Shaping a nanobody against a WYL domain-containing protein

The target, a WYL domain-containing protein from Myxococcota (possibly one domain of it): MHADHQVFLDAIAAKRKLSVRFFDRKKNKERVVTCAPLDFGPLRGELEPVDRYQLWDLEGKRKPLNIPLLPADVVTMTPLDDTFDPATIITWAFKPGAWRVPRDWAEFS

The starting binder, a nanobody of 114 residues: QVQLVESGGGLVQAGGSLRLSCAASGSISNFNNMGWYRQAPGKQRELVAAIDYDDNIKYADSVKGRFTLSRDNAKNTVYLQMNSLKPEDTAVYYCNVKFFGDYWGQGTQVTVSS

This is the structural model for those sequences.
Amino acid sequence: MHADHQVFLDAIAAKRKLSVRFFDRKKNKERVVTCAPLDFGPLRGELEPVDRYQLWDLEGKRKPLNIPLLPADVVTMTPLDDTFDPATIITWAFKPGAWRVPRDWAEFS
Amino acid sequence: QVQLVESGGGLVQAGGSLRLSCAASGSISNFNNMGWYRQAPGKQRELVAAIDYDDNIKYADSVKGRFTLSRDNAKNTVYLQMNSLKPEDTAVYYCNVKFFGDYWGQGTQVTVSS
Repeated sequence: MHADHQVFLDAIAAKRKLSVRFFDRKKNKERVVTCAPLDFGPLRGELEPVDRYQLWDLEGKRKPLNIPLLPADVVTMTPLDDTFDPATIITWAFKPGAWRVPRDWAEFS
Repeated sequence: QVQLVESGGGLVQAGGSLRLSCAASGSISNFNNMGWYRQAPGKQRELVAAIDYDDNIKYADSVKGRFTLSRDNAKNTVYLQMNSLKPEDTAVYYCNVKFFGDYWGQGTQVTVSS
């Protein structure tokens, strides 16, 4: 678990944007992105499950916008004043029970 | 909405080969898991092969050494090369992708005649 774990959980509950600094293993460098927190837990279908912070890049123009991070690769997660609307993010056919972390996101809970 | 386009099924003699393809379309890419399941009449749907986010691949024991799964992330497409086909491989093959849910293709029939 990362030291900012509670910041991440609170941001899900409040629909608050995060500024996340992290080490990007695929690019072999540190990045900072403005994200929506989606969930904490293993990726669905992972053959060797490991807990990840599952983030959505709010500023990227090109897919993929999902950013799953190992806790060890997170440097900081900082709450921003802005909020996000889950309806602008969740454009796939949403299934109830999708989340490990409970939230009140109306039809996307 | 996730749409899955499956192709490559058909009728083939035992010992032959087929190559299945599944392209995921829509606004989502870079799925957590992509793969193939199959269902023969009167049997439960079973995993054939799947590849996860970290490129780890799992095969059913019955297909190891004969089937090869690969993925083209740029095309959001997964391929199943099926060699040395046996009548026991006869089934409807379903593409599956995982993200924050499971999404299924409509299936493609593979029939292996003796």

The site includes a target loop running from L43 to E48, another from K63 to L65, the loop residues K26, W92, A93 and W99, and the strand residues R52, W56, N66 and P68. Numbering is sequential along each chain, not by an antibody scheme. Every structure and binding outcome here is computed, and nothing has been measured. Each round alters the baseline, meaning the best design so far.

Binder D54, in CDR2, forms a salt bridge with target R52 but sits near the like-charged E46. Would you expect D54→S to destabilise the complex? No, the complex is predicted to be stabilised, and this becomes the baseline. Serine only brushes those two residues, so relief from repulsion probably outweighs the lost bridge.

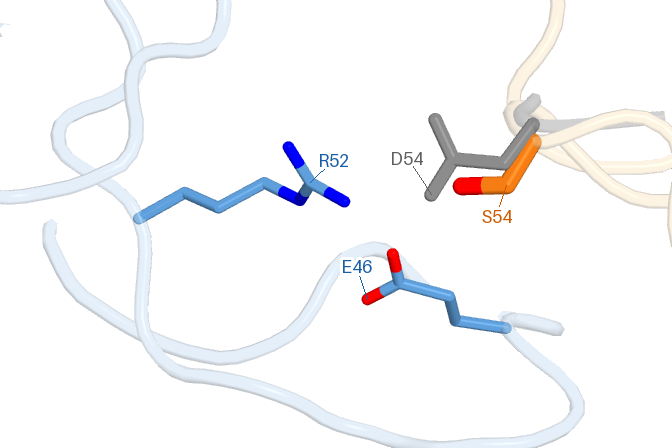
D54→S beside target E46 and R52, with the old side chain gray, the new one orange and target residues blue. Each close-up shows one of several predicted models, with close polar atoms joined by dashes; a bond that most other predictions lack is treated as absent in the text.

In CDR1, binder N30 rests on target P64 and hydrogen-bonds through its backbone to N66. How does N30→D look for binding? Unremarkable, with predicted binding about unchanged, so the baseline stays. Aspartate keeps P64 and trades the hydrogen bond for a salt bridge to target K26, apparently an even exchange.

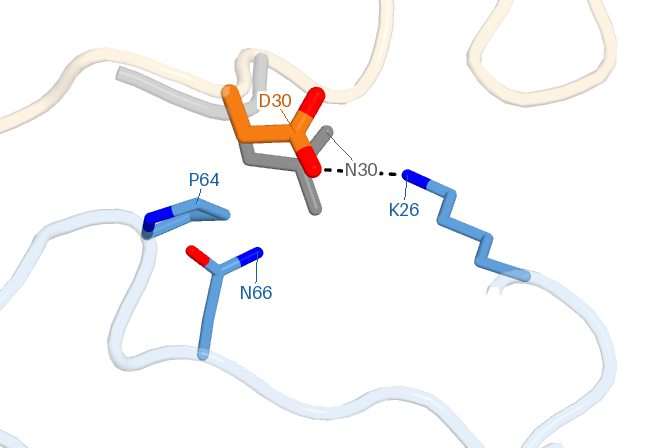
N30→D with target K26, P64 and N66.

Binder I28 leans on target W92, binder I57 grazes L47, and binder F100, in CDR3, nestles against L38, Q54 and W99. Can a variant with I28→D, I57→W and F100→L out-bind the baseline? No, it is predicted to fall short. D28 gains a salt bridge to target K63 and a backbone bond to L65, while W57 still only grazes L47. L100 meets target W92 and W99 but leaves L38 and Q54, a possible cost that this combination cannot isolate.

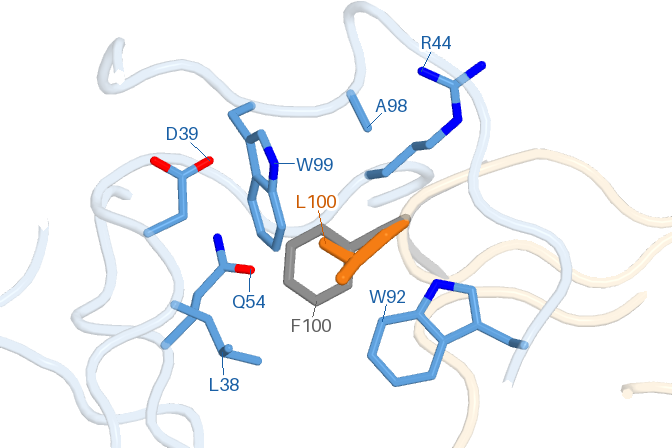
F100→L with target L38, Q54, W92 and W99.

What's the binding outcome of F100→M alone, replacing the binder ring that meets target L38, Q54 and W99? A predicted reduction, so it is set aside. Methionine reaches target W92 and W99 but loses L38 and Q54, and binder Y103 loses its contacts with A93 and K95. In this setting, a flexible chain seems to fill the space less well than a ring.

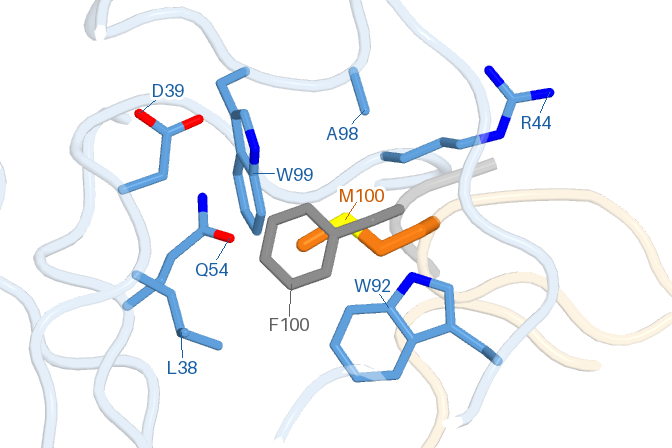
F100→M among target L38, Q54, W92 and W99.

Binder A50 skims target L47, binder D52 lies against E46 and L47 and hydrogen-bonds to the L47 backbone, and binder Y53 covers L43 and P68. Would you expect A50→G, D52→V and Y53→G to destabilise the complex? Yes, it is predicted to be greatly destabilised. G50 makes no lasting contact, valine's side chain cannot hydrogen-bond, and G53 has no ring to cover anything. Binder N33 also lets go of target G45, so the grip on this loop probably suffers in several ways.

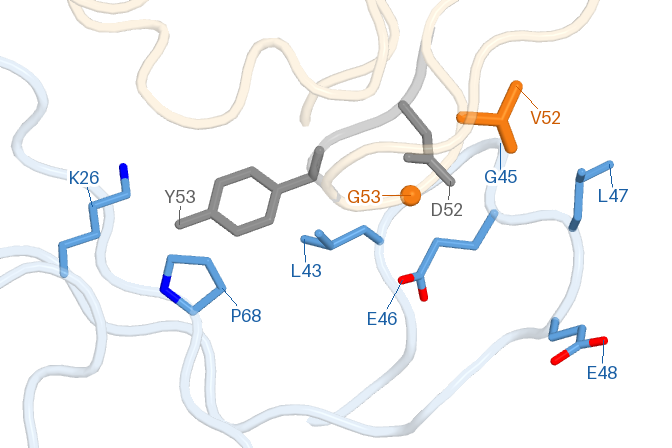
D52→V and Y53→G near target L43, E46, L47 and P68.

Binder Y53 contacts target L43 and P68, I57 grazes L47, and F100 meets L38, Q54 and W99. How do Y53→F, I57→P and F100→I look together? Very poor; predicted binding deteriorates sharply. The binder shifts position, with F53 keeping target P68 but losing L43, P57 out of contact, and I100 against A98 and W99. Proline may distort the binder's backbone, though no single change can be blamed.

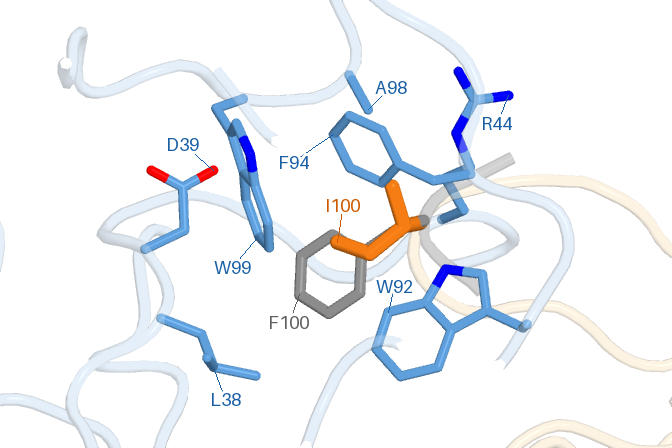
F100→I with target L38, R44, A98 and W99.

Binder F99 lies against target W56, N66 and W92. Can the F99→K variant out-bind the baseline? No, it roughly ties in the prediction and is not kept. Lysine gives up the aromatic packing but hydrogen-bonds to target N66, while binder N32 and D102 pick up polar links to R44. These gains may offset the missing ring.

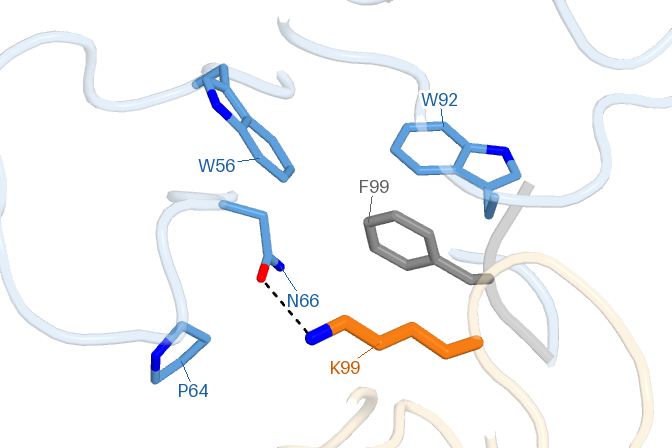
F99→K with target W56, N66 and W92.

What's the binding outcome of D52→N, at the binder residue that touches target E46 and hydrogen-bonds to the L47 backbone? A predicted reduction. Despite its similar shape, asparagine loses the bond and only skims target G45 and E46, and binder N56 slips off L47. A charged carboxylate is probably the better partner for that backbone.

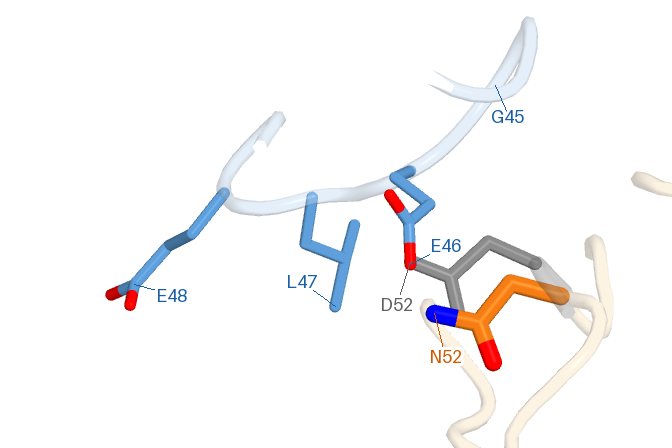
D52→N beside target G45, E46 and L47.

Binder N30 contacts target P64 and N66, N32 touches L43, and F100 meets L38, Q54 and W99. Would you expect N30→S, N32→H and F100→E to destabilise the complex? Yes, it is likely destabilised in the model. S30 and H32 preserve the old contacts, whereas E100 touches only target W92. A charge in this largely nonpolar spot is the likeliest cause, though it is not tested alone.

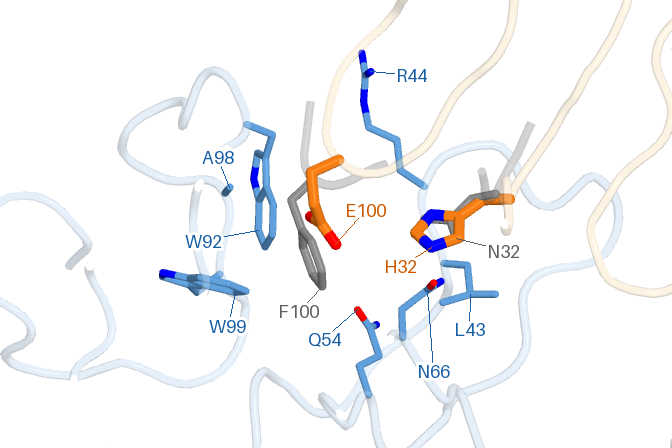
F100→E and N32→H with target L43, Q54, W92 and W99.

Binder K98 runs along target R44 and G45. How does K98→I look for binding? Unremarkable, with predicted binding about level, and the baseline stands. Isoleucine touches the same residues, suggesting that this position supplies surface more than a needed charge.

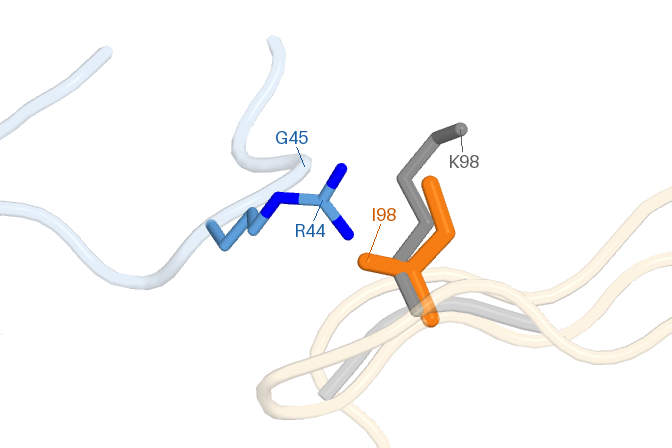
K98→I against target R44 and G45.

Binder N33 hydrogen-bonds to the backbone of target G45, D52 to that of L47, and Y103 to that of A93. Can a variant with N33→D, D52→N and Y103→V out-bind the baseline? No, it is predicted to fall far short. The binder settles differently: D33 bonds to the target L47 backbone but sits near the like-charged E46, N52 bonds to E48, and V103 loses contact. Repulsion and the loss of the original anchors plausibly both contribute.

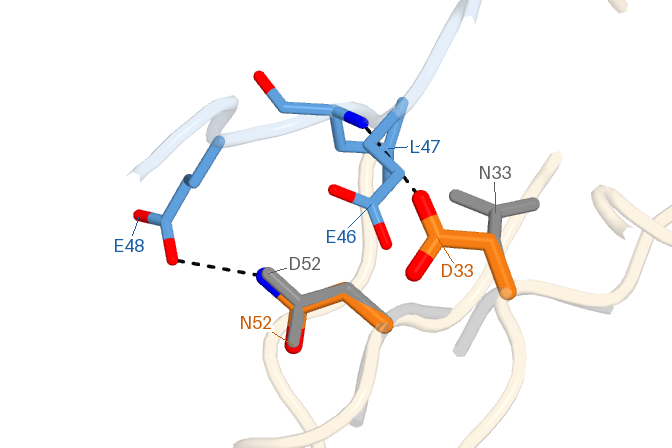
D52→N and N33→D near target E46, L47 and E48, with the old binder laid onto the new pose.

What's the binding outcome of D52→E, lengthening the binder acid that lies against target E46 and L47? A predicted reduction. Glutamate keeps the bond to the target L47 backbone but leaves E46, and binder N56 comes off L47. Charge alone seems insufficient, and the shorter reach of aspartate probably matters too.

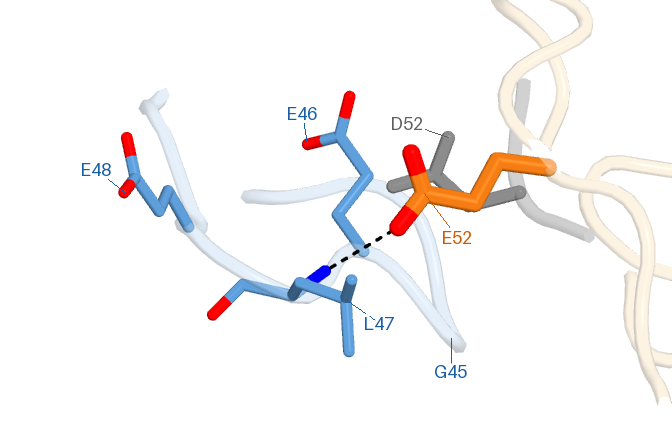
D52→E along the target loop from G45 to E48.

Binder G26 makes a backbone hydrogen bond to target K63, A50 skims L47, and D52 holds E46 and L47. Would you expect G26→T, A50→P and D52→K to destabilise the complex? Yes, severely, according to the prediction. The model cannot place this variant reliably, so there are no new contacts to interpret. Backbone strain or the loss of the aspartate could be responsible.

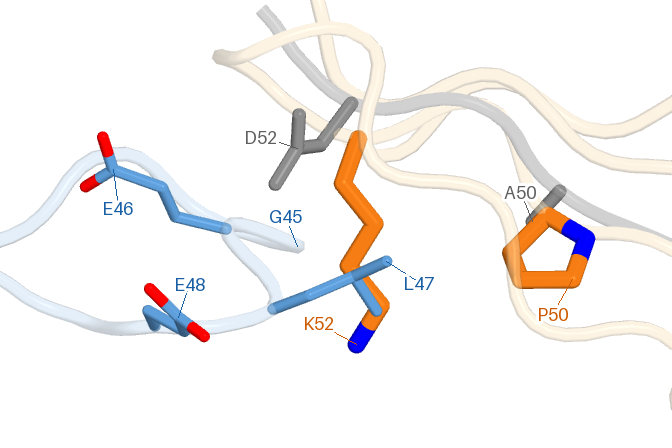
D52→K and A50→P near target G45 to E48, with the variant laid onto the earlier design's pose.

Binder S29 rests against target K63. How does S29→F look for binding? Promising: predicted binding improves, and this becomes the baseline. The ring reaches target W56, N66 and W92, while binder I28 moves from W92 to L65 and forms a backbone bond there. Covering the tryptophans with a large nonpolar side chain probably accounts for much of the gain.

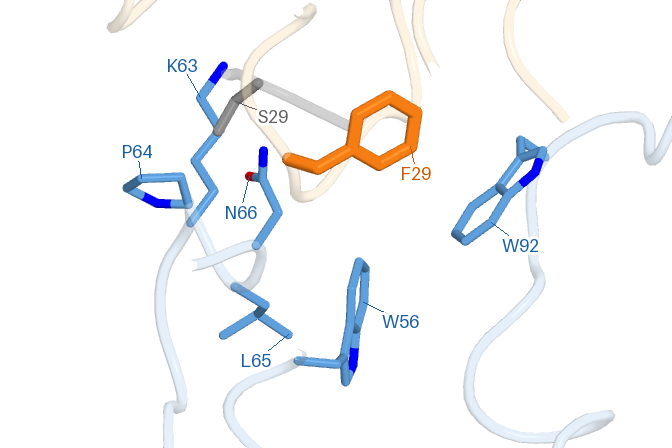
S29→F with target W56, K63, N66 and W92.

Binder N30 contacts target P64 and N66, F100 now meets L38, D39, Q54, W92 and W99, and G101 just brushes R44. Can a variant with N30→D, F100→M and G101→E out-bind the baseline? Yes, it is predicted to, and all three changes are carried forward. D30 adds a salt bridge to target K26 while keeping its other contacts, and M100 retains only W92. E101 lies against target W92 and A93 and bonds through its backbone to R44. Earlier, N30→D alone tied and F100→M alone lost, so G101→E is a tempting explanation, but it is never isolated and F29 is now present too.

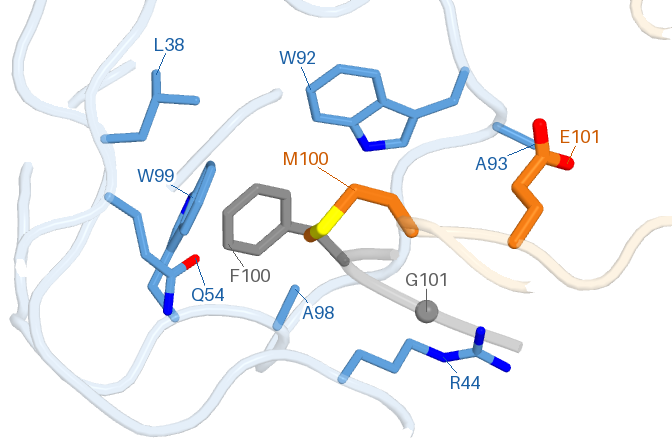
F100→M and G101→E with target R44, W92, A93 and W99.

Binder D30 bridges to target K26 and contacts P64 and N66, D52 holds E46 and L47, and I57 grazes L47. What's the binding outcome of D30→F, D52→V and I57→D? A large predicted reduction. The binder is displaced, with F30 only brushing target W56, L65 and N66, V52 out of contact, and D57 just reaching K26. Removing polar anchors from both CDR1 and CDR2 probably unseats it.

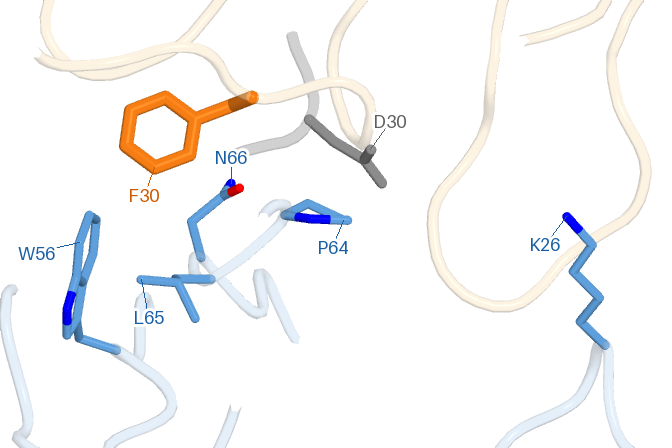
D30→F near target K26, W56, P64 and N66.

Binder F29 now sits against target W56 and N66. Would you expect F29→T to destabilise the complex? Yes, the model suggests it is destabilised. Threonine only skims target K63 and P64, and binder I28 loses its hold on W56, K63 and L65. As with the original serine, a small polar side chain seems unable to fill this space or support its neighbour.

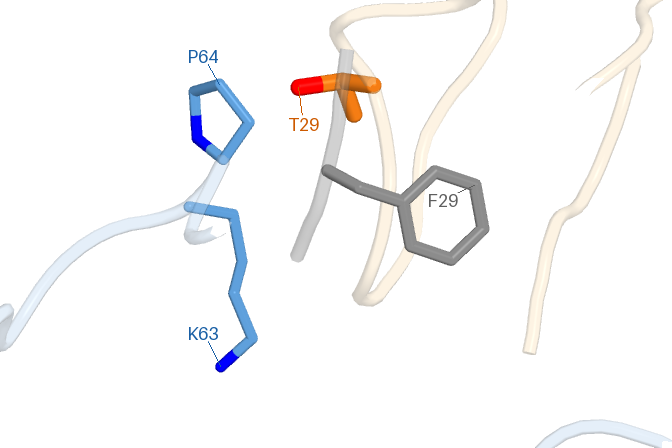
F29→T near target K63 and P64, with the old binder laid onto the new pose.

Binder D52 holds target E46 and L47, S54 now hydrogen-bonds to R52, and N56 touches L47 and E48. How do D52→N, S54→D and N56→I look for binding? Very poor; predicted binding drops steeply. N52 only grazes target E46, I56 makes no lasting contact, and D54 regains both the bridge to R52 and its uneasy closeness to E46. N52 and D54 were each the less favoured option in earlier single changes, so their costs may add up.

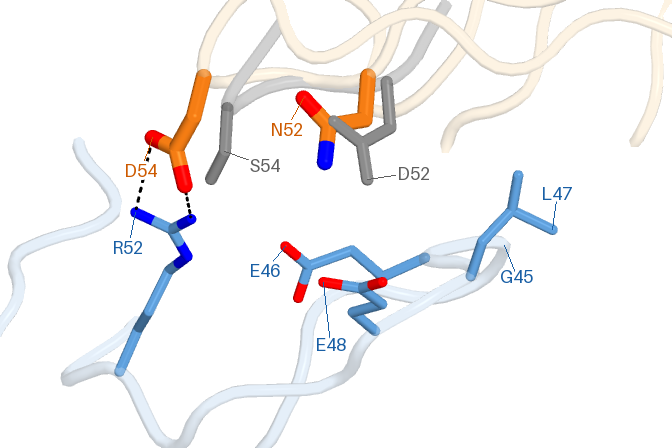
D52→N and S54→D with target E46, L47 and R52.

Binder S27 makes a backbone hydrogen bond to target K63. Can the S27→N variant out-bind the baseline? No, it is predicted to fall far short. Asparagine still touches target K63 but loses the bond, and binder E101 comes away from A93. These modest differences do not explain so large a drop.

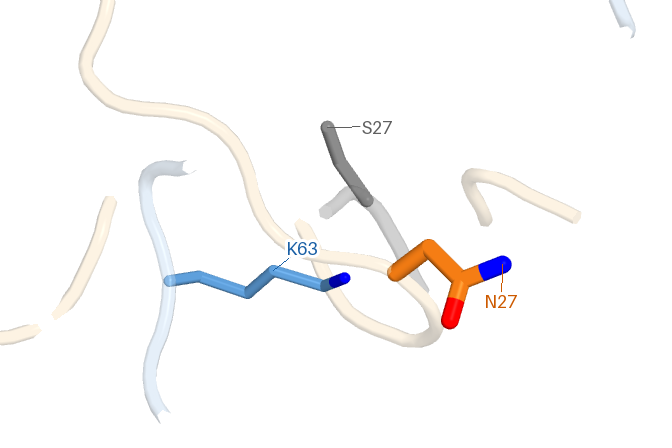
S27→N beside target K63.

The best design overall carries S29→F, N30→D, D54→S, F100→M and G101→E. Its interface is modelled with confidence, and it is predicted to bind far better than the starting nanobody.

Its sequence is: QVQLVESGGGLVQAGGSLRLSCAASGSIFDFNNMGWYRQAPGKQRELVAAIDYSDNIKYADSVKGRFTLSRDNAKNTVYLQMNSLKPEDTAVYYCNVKFMEDYWGQGTQVTVSS

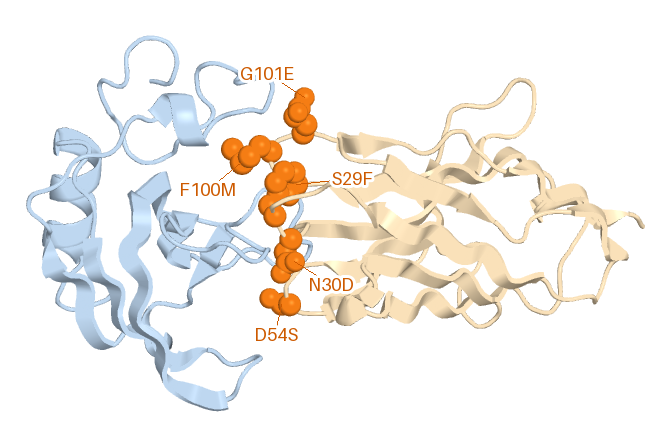
The whole final complex, with the target pale blue, the binder pale orange and the side chains that differ from the start as orange spheres.

What does this target want from a binder? Along the target loop from L43 to E48, the predictions favor a short acid at binder position 52, bonded to the L47 backbone, and a small neutral residue at 54, where an acid crowds E46. Binder N33 and Y53 also hold this loop, although they are only ever changed in combinations.

In CDR1, the predictions favor serine at binder position 27 beside target K63, and an aromatic ring at 29 against W56 and N66, with binder I28 on L65. Aspartate at 30 can pair with target K26, but shows no benefit alone.

In CDR3, the favored design lays F99, M100 and E101 against target W92, with backbone bonds from 99 and 101 and a salt bridge from D102 all reaching target R44. Binder positions 98 and 99 each tolerate the one substitution tried. Position 100 depends on context: phenylalanine beats methionine in a direct comparison, and methionine wins only alongside F29, D30 and E101.

The predictions argue against replacing binder D52 even with a close relative, putting a small polar residue at 29, or swapping S27 for asparagine. More tentatively, they disfavor prolines in or near CDR2 and removing several anchors at once.